# Reading a Charged Helical Site: A Minibinder Against Gamma-Glutamylcyclotransferase

An arginine stands out on the surface of this target, on a helix, with two aromatic rings of the binder resting against it. A long cation beside flat rings is a classic motif of molecular recognition, and here it has acidic neighbors on one side and a patch of histidines on the other. The target is gamma-glutamylcyclotransferase from Spongiibacter, an enzyme family that releases 5-oxoproline from gamma-glutamyl compounds. The binder is a minibinder of 83 residues built from three helices.

Target sequence: MSTDQALLPVAVYGTLRQGQSNHHMLHGKTPLEQGWLEGFQLFDFGSHPAAVRGKSRLYVEIYSVSADELRRLDALEDYNPNRPARSLYLRETISSPSGAPCWIYLYNRPLHHRPIIASGRWQGPTTLR

Starting binder sequence: MLIKNEKDLELLREIIVEFIKEEVKFVASVYEDPSFSLSEEEFNRILEEVYEIIKKIGEIDRDVVRRNVFSAIFKNYQKKKAQ

Predicted structure:
Amino acid sequence: MSTDQALLPVAVYGTLRQGQSNHHMLHGKTPLEQGWLEGFQLFDFGSHPAAVRGKSRLYVEIYSVSADELRRLDALEDYNPNRPARSLYLRETISSPSGAPCWIYLYNRPLHHRPIIASGRWQGPTTLR
Amino acid sequence: MLIKNEKDLELLREIIVEFIKEEVKFVASVYEDPSFSLSEEEFNRILEEVYEIIKKIGEIDRDVVRRNVFSAIFKNYQKKKAQ
Repeated sequence: MSTDQALLPVAVYGTLRQGQSNHHMLHGKTPLEQGWLEGFQLFDFGSHPAAVRGKSRLYVEIYSVSADELRRLDALEDYNPNRPARSLYLRETISSPSGAPCWIYLYNRPLHHRPIIASGRWQGPTTLR
Repeated sequence: MLIKNEKDLELLREIIVEFIKEEVKFVASVYEDPSFSLSEEEFNRILEEVYEIIKKIGEIDRDVVRRNVFSAIFKNYQKKKAQ
């Protein structure tokens, strides 16, 4: 109960970042912090990226979210805590660049032939380039 | 499934239509707004938007299609509420 997940901020690395297609879901907020995380690998799905745990770095923006906002982010990422094996992304606890606990959505399906985003910083959809 | 021909593009449209119908209900549930629906114009605009995205990617991955449909419907819902 004291570790209620709805109270943590969310680290975003893709379409929810400032200037990206889903940022509107954060209702015009500015990030609490932004920076680099170690221990992740970023992949390109064309319209969006997906991160997994790995040996590289990942650029994130950190946002506060309400319980309603978190529920809507879960819907976007297809995270279902009652059926985690069926979820497209899993919501997991990590440390922010400053060391604070926060949520992140990590991809939970086979990566197949997806290209690596070697920089660790998603630059927007490849479908727009 | 790589997009190779016109039959694949016809299948893509069918898949997008299927997801639009499903995701409208899901968005309505997420926002607790049972009156939410799409006009014919909104439906067709979302269909074409997602179709062009997936066509440019060049591959039909149902999870990628679903995510793009959901994102487009969410955006449409937010525009309606801002009006």

The arginine is R72 of the target, and the rings are Y31 and F74 of the binder. Binder helix 3 supplies most of the remaining contacts: R66 and R67 face the target's D78 and E77, while F70 lies against A75 and L76. Helix 2 and the loop after it reach the target's T127 and R114. Structures and binding effects alike are computed here; nothing has been measured.

Each variant is compared with the current lead, the best design found up to that point.

## 1. Y31F

This variant carries one substitution, Y31F, on binder helix 1. The short version: likely better binding.

Y31 rests against the target's R72, and F31 keeps that contact. The only chemical difference is the lost hydroxyl, which has no modelled partner on the target. A plausible inference is that burying this polar group costs something and returns nothing. Y31F is carried forward into the current lead.

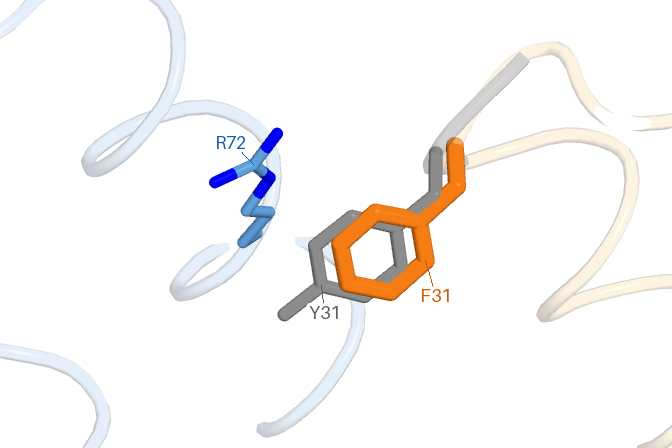
Y31F beside R72 of the target, with the old side chain in gray, the new one in orange and the target in blue. In every panel, a dashed line is a polar contact in that particular model; the discussion ignores those that don't recur across predictions.

## 2. F74K

The substitution is F74K, near the end of binder helix 3. Bottom line: much poorer predicted binding.

In the current lead, F74 touches the target's H24, M25 and R72. With lysine there, the modelling settles on no trustworthy placement, so the new contacts cannot be read. The likely reason is charge: lysine gives up the aromatic ring and brings a positive group toward the already positive R72. The lead stays as it was.

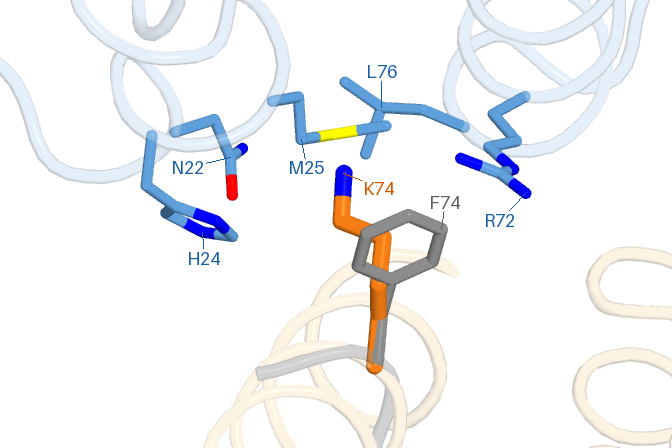
F74K laid onto the earlier design's pose, near H24, M25 and R72 of the target.

## 3. I57N

The substitution is I57N, on binder helix 2. Summed up in a word, the prediction is "worse."

I57 sits against the target's G46. N57 loses that contact, yet its side chain hydrogen-bonds to the backbone of F45 and S47 and it also touches L128. On paper this looks like a gain. The inference is that the new polar contacts do not repay the loss of a greasy side chain. The lead still differs from the start by Y31F alone.

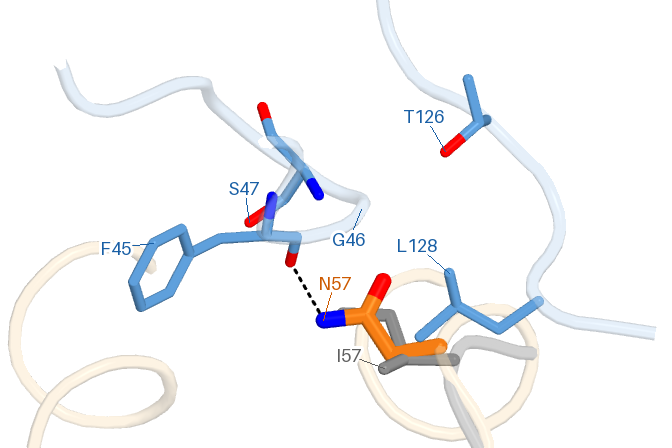
I57N among F45, G46, S47 and L128 of the target.

## 4. R66H

The substitution is R66H, on binder helix 3. The short version: likely worse binding.

The side chain of R66 hydrogen-bonds to the backbone of the target's L76 and lies against D78. H66 loses the hydrogen bond and keeps only a marginal contact with D78. Elsewhere, the binder's V64 gains a contact with F45. Histidine is shorter than arginine and less reliably charged, which probably leaves it poorly equipped for an acidic neighbor. The variant is set aside.

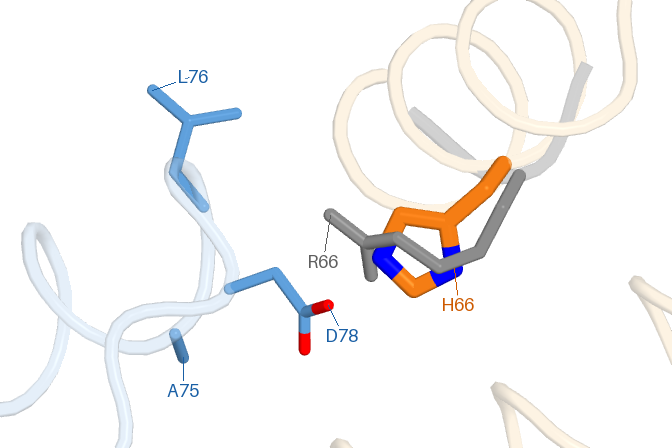
R66H near A75, L76 and D78 of the target.

## 5. F70H

The substitution is F70H, in the middle of binder helix 3. Bottom line: predicted binding is far poorer.

F70 lies against the target's A75 and L76. H70 keeps L76, and its side chain hydrogen-bonds to the backbone of both residues. The whole pose shifts, however. The binder's F26 leaves A75, V30 leaves R72, and D61 loses its salt bridge with R114, while R66 gains one with D78. Replacing a hydrophobic ring with a polar one probably weakens the center of the interface, though the shift makes it hard to blame any single contact. The lead is unchanged.

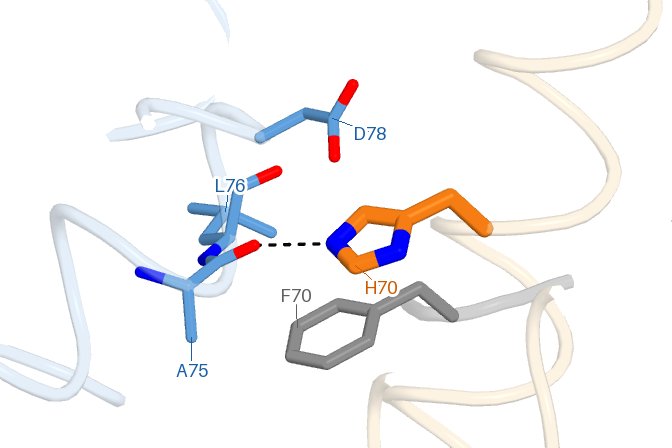
F70H near A75, L76 and D78 of the target.

## 6. Q78L

The substitution is Q78L, toward the end of binder helix 3. In a word, the prediction is "worse."

Q78 hydrogen-bonds to the target's H24. L78 cannot form such a bond, and only a slight contact with H24 remains. Losing a polar partner for the histidine is the simplest explanation. Q78 is retained in the lead.

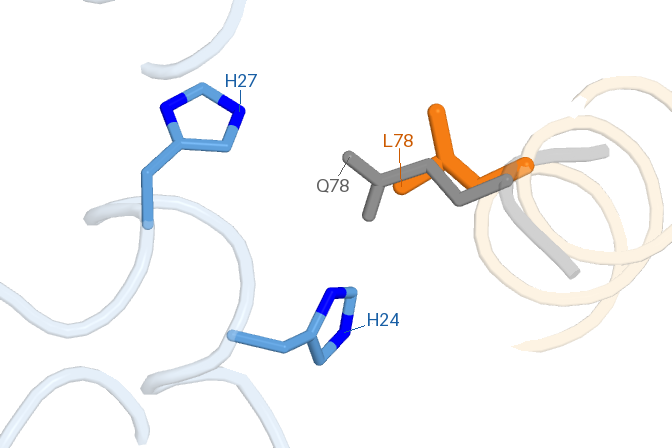
Q78L near H24 and H27 of the target.

## 7. R67Q

The substitution is R67Q, on binder helix 3. The short version: likely far worse binding.

R67 does several jobs at once: a salt bridge with the target's E77, a hydrogen bond to T15, and contact with H48 and L76. With glutamine, no placement of the binder can be trusted, so there are no new contacts to compare. Glutamine is polar but neutral and shorter, so it cannot replace the salt bridge, and this loss is the likely cause. The lead keeps R67.

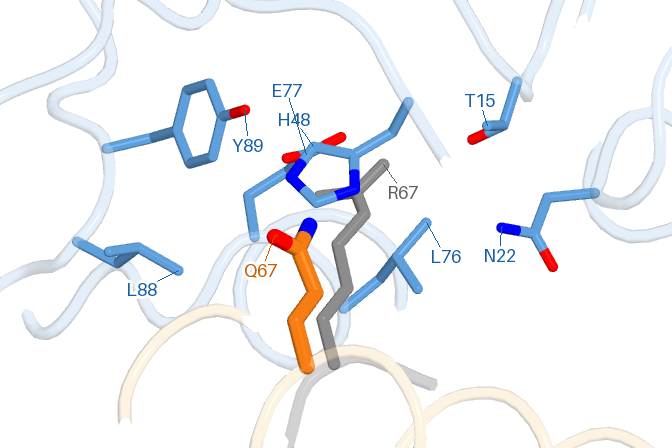
R67Q in its surroundings on the target, including T15, H48, L76 and E77.

## 8. F74W

The substitution is F74W, returning to the ring on binder helix 3. Bottom line: poorer predicted binding.

F74 touches the target's H24, M25 and R72. W74 keeps M25 and R72 but loses H24. The side chain is still aromatic, so aromaticity alone is not enough at this position; the larger indole probably fits the space less well. The lead is unchanged.

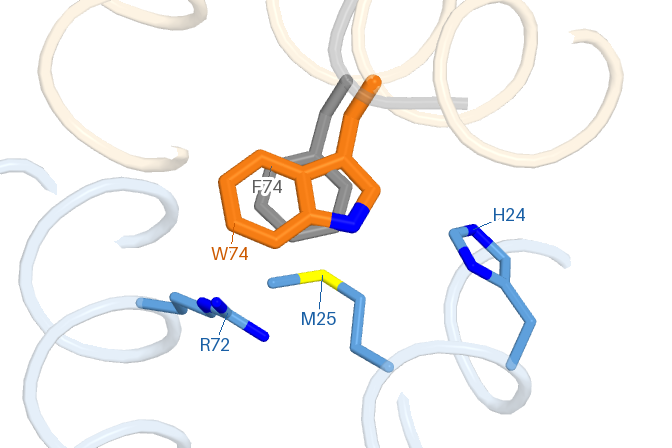
F74W near H24, M25 and R72 of the target.

## 9. V64R

The substitution is V64R, near the start of binder helix 3. In a word or two, the prediction is "much worse."

V64 is a compact hydrophobic residue against the target's H48. With arginine, the modelling again yields no dependable pose. A long, charged side chain is probably hard to accommodate where a small greasy one sat. The variant is dropped.

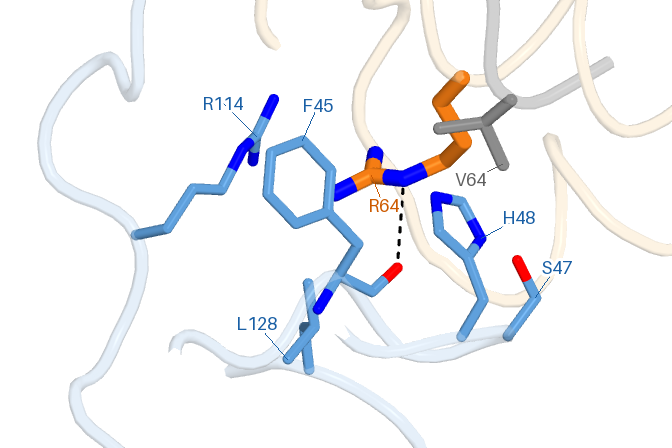
V64R near F45, S47 and H48 of the target.

## 10. R66L

The substitution is R66L, a second change at this position on binder helix 3. The short version: likely much worse binding.

R66 hydrogen-bonds to the backbone of the target's L76 and rests against D78. L66 loses both and makes only a faint contact with L88. Some neighbors adjust: I57 gains S47 and a backbone hydrogen bond with L128, V30 trades R72 for A75, and R67 loses L76. Leucine offers neither charge nor hydrogen bonding beside an acidic residue, which probably outweighs those gains. The lead still carries only Y31F.

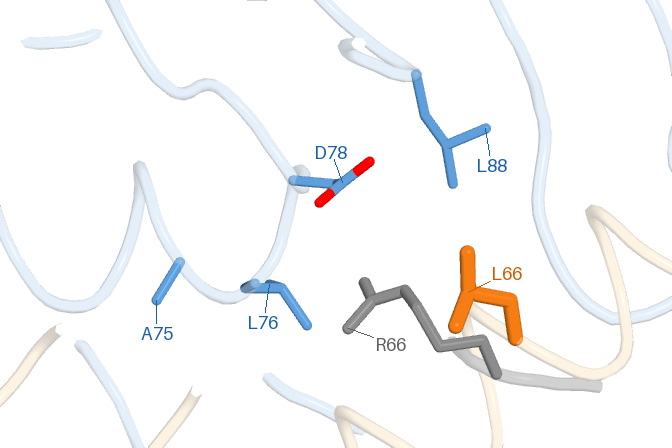
R66L near A75, L76, D78 and L88 of the target.

## 11. F26K

The substitution is F26K, on binder helix 1. Bottom line: greatly improved binding, as predicted.

F26 sits against the target's A75. K26 keeps that contact and adds a salt bridge with D78. Other contacts appear as well: the backbone of V30 hydrogen-bonds to R72, I57 reaches S47, and V64 reaches F45. The likely reason is charge pairing, with lysine's positive end answering D78 while its chain still covers the alanine. The current lead now carries Y31F + F26K.

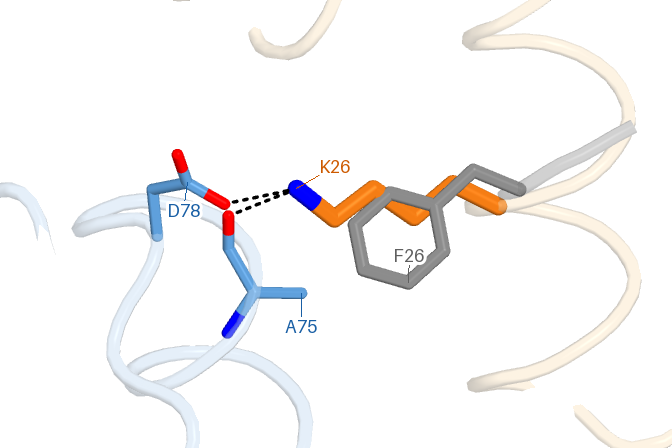
F26K near A75 and D78 of the target.

## 12. D61I

The substitution is D61I, in the binder loop between helices 2 and 3. In a phrase, the prediction is "far worse."

D61 forms a salt bridge with the target's R114. With isoleucine, the model finds no placement worth trusting. An uncharged side chain cannot pair with the arginine, and that is the likely source of the loss. The lead keeps D61.

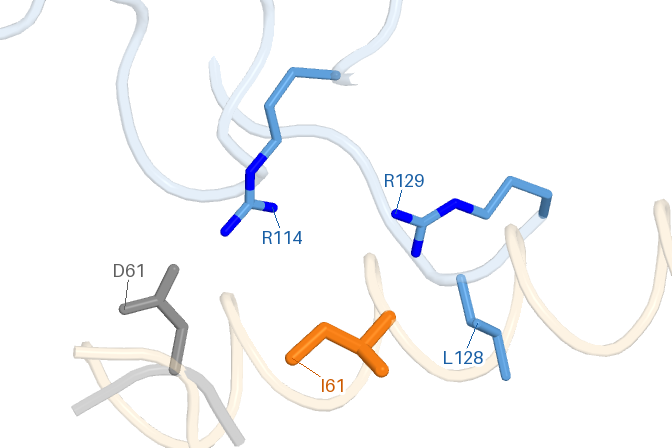
D61I laid onto the earlier design's pose, near R114 and L128 of the target.

## 13. I57V

The substitution is I57V, on binder helix 2. The short version: likely no change.

I57 touches the target's G46 and S47, and V57 touches the same two residues. The binder's V64 loses its contact with F45, without visible consequence for the prediction. Valine is slightly smaller but equally hydrophobic, which probably explains why it serves as well. With no gain, the lead keeps I57.

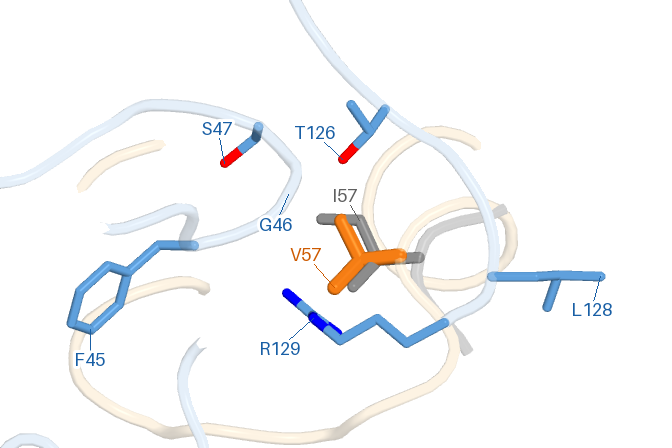
I57V near F45, G46, S47 and L128 of the target.

## 14. Q78E

The substitution is Q78E, toward the end of binder helix 3. Bottom line: predicted binding is unaffected.

In this lead, Q78 hydrogen-bonds to the target's H24 and H27. E78 keeps the bond to H24 and loses the one to H27. Glutamate is close to glutamine in size and still polar, so it can probably stand in for it. The lead is unchanged.

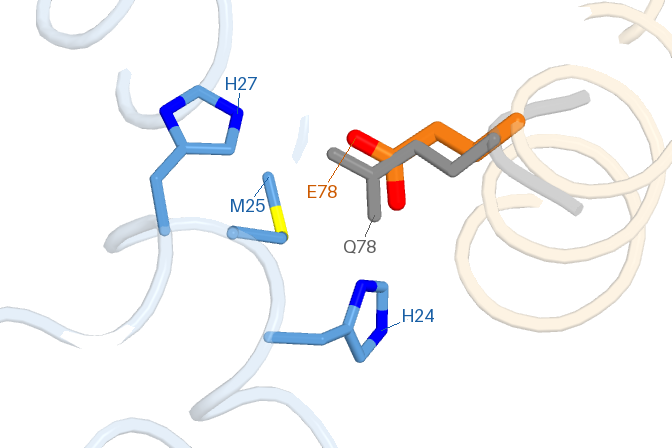
Q78E near H24, M25 and H27 of the target.

## 15. F74Y

The substitution is F74Y, on binder helix 3. In a word, the prediction is "neutral."

Y74 holds the same three target residues as F74: H24, M25 and R72. Two contacts vanish elsewhere, the backbone hydrogen bond from V30 to R72 and the one from Q78 to H27. Tyrosine has nearly the shape of phenylalanine, which probably lets it fill the same space. The lead keeps F74.

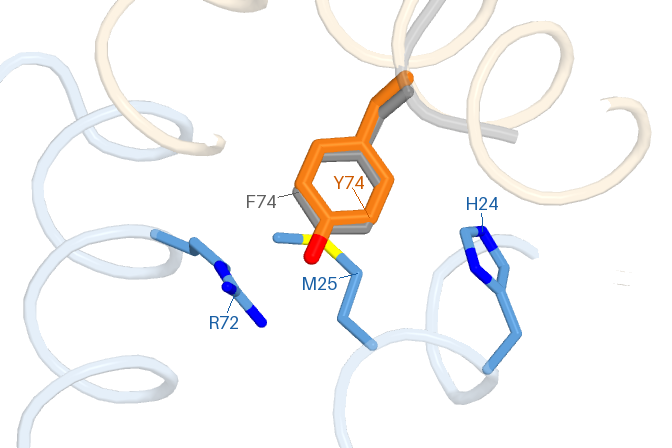
F74Y near H24, M25 and R72 of the target.

## 16. Q78L, on the newer lead

The substitution is Q78L once more, now alongside F26K. The short version: likely no change.

Q78 hydrogen-bonds to the target's H24 and H27; L78 loses both bonds and retains a slight contact with H24. The binder's E59 gains a hydrogen bond to H113. The same substitution is predicted to hurt in the earlier lead. Perhaps the stronger interface depends less on this edge, but the contacts do not settle the matter. Q78 stays.

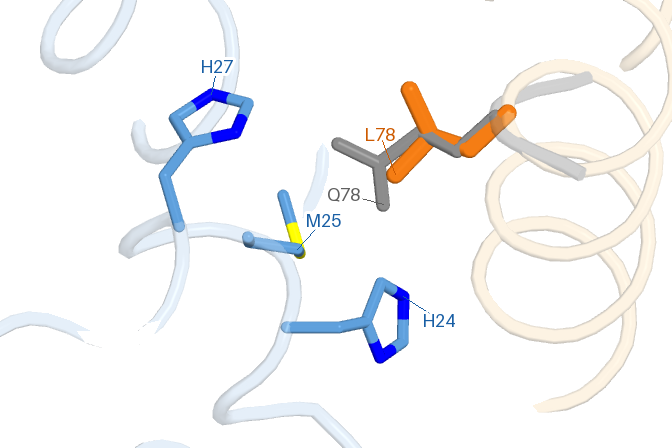
Q78L on the newer lead, near H24, M25 and H27 of the target.

## 17. K75H

The substitution is K75H, on binder helix 3. Bottom line: binding is predicted to be unaffected.

K75 rests against the target's H24. H75 keeps that contact and adds a hydrogen bond to the same residue. The contacts do not explain why the extra bond brings no predicted benefit. The lead keeps K75.

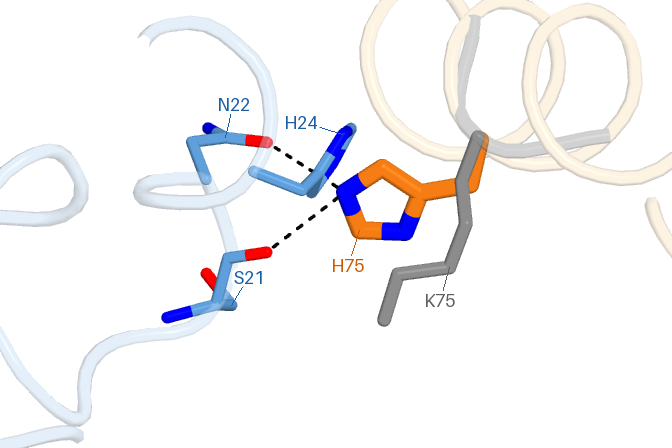
K75H near S21, N22 and H24 of the target.

## The final design

The best design overall is the starting binder with Y31F + F26K. It is predicted to bind far better than the start, and its interface is modelled with confidence.

Final binder sequence: MLIKNEKDLELLREIIVEFIKEEVKKVASVFEDPSFSLSEEEFNRILEEVYEIIKKIGEIDRDVVRRNVFSAIFKNYQKKKAQ

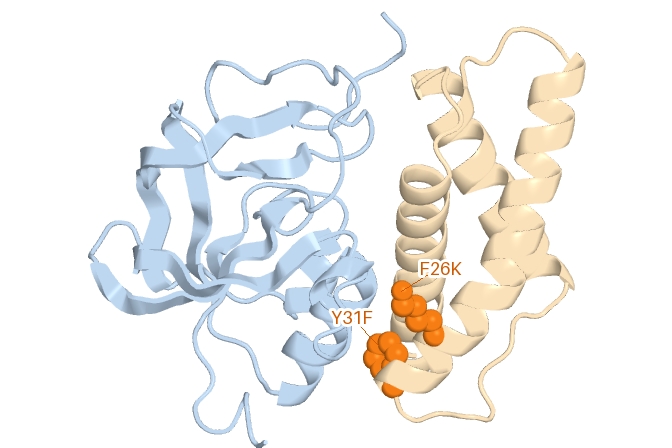
The whole final complex, with the target in pale blue, the binder in pale orange, and the changed side chains at positions 26 and 31 as orange spheres.

## What this target wants from a binder

The predictions favor a binder that matches the target's charges and keeps its hydrophobic contacts compact. Facing the acidic pair E77 and D78, they favor positive side chains: lysine at binder position 26 and arginine at 66 and 67. Neither histidine nor leucine replaces R66, and glutamine does not replace R67. Facing the target's R114, they favor an acid at position 61, where isoleucine fares far worse.

Around R72, the predictions favor rings of the right size. Phenylalanine is preferred to tyrosine at position 31, while the two are equivalent at 74. There, tryptophan is worse and lysine much worse. Position 70, against A75 and L76, favors phenylalanine over histidine.

Where the binder meets the loop from F45 to H48, small hydrophobic side chains do best. Isoleucine and valine are interchangeable at position 57, but asparagine is worse, even with new hydrogen bonds. Valine at 64 should not give way to arginine.

The edge near H24 and H27 is more forgiving. Position 75 accepts lysine or histidine, and in the final design position 78 accepts glutamine, glutamate or leucine, though leucine looked worse before F26K was present. Other modelled contacts, such as D63 with R109, N68 with S47 and S71 with N22, were never varied, so their importance remains open.

The broad lesson is to avoid removing a charge that has a partner, placing a positive charge beside R72, or trading a well-fitted hydrophobic side chain for a polar one merely because it can form new hydrogen bonds.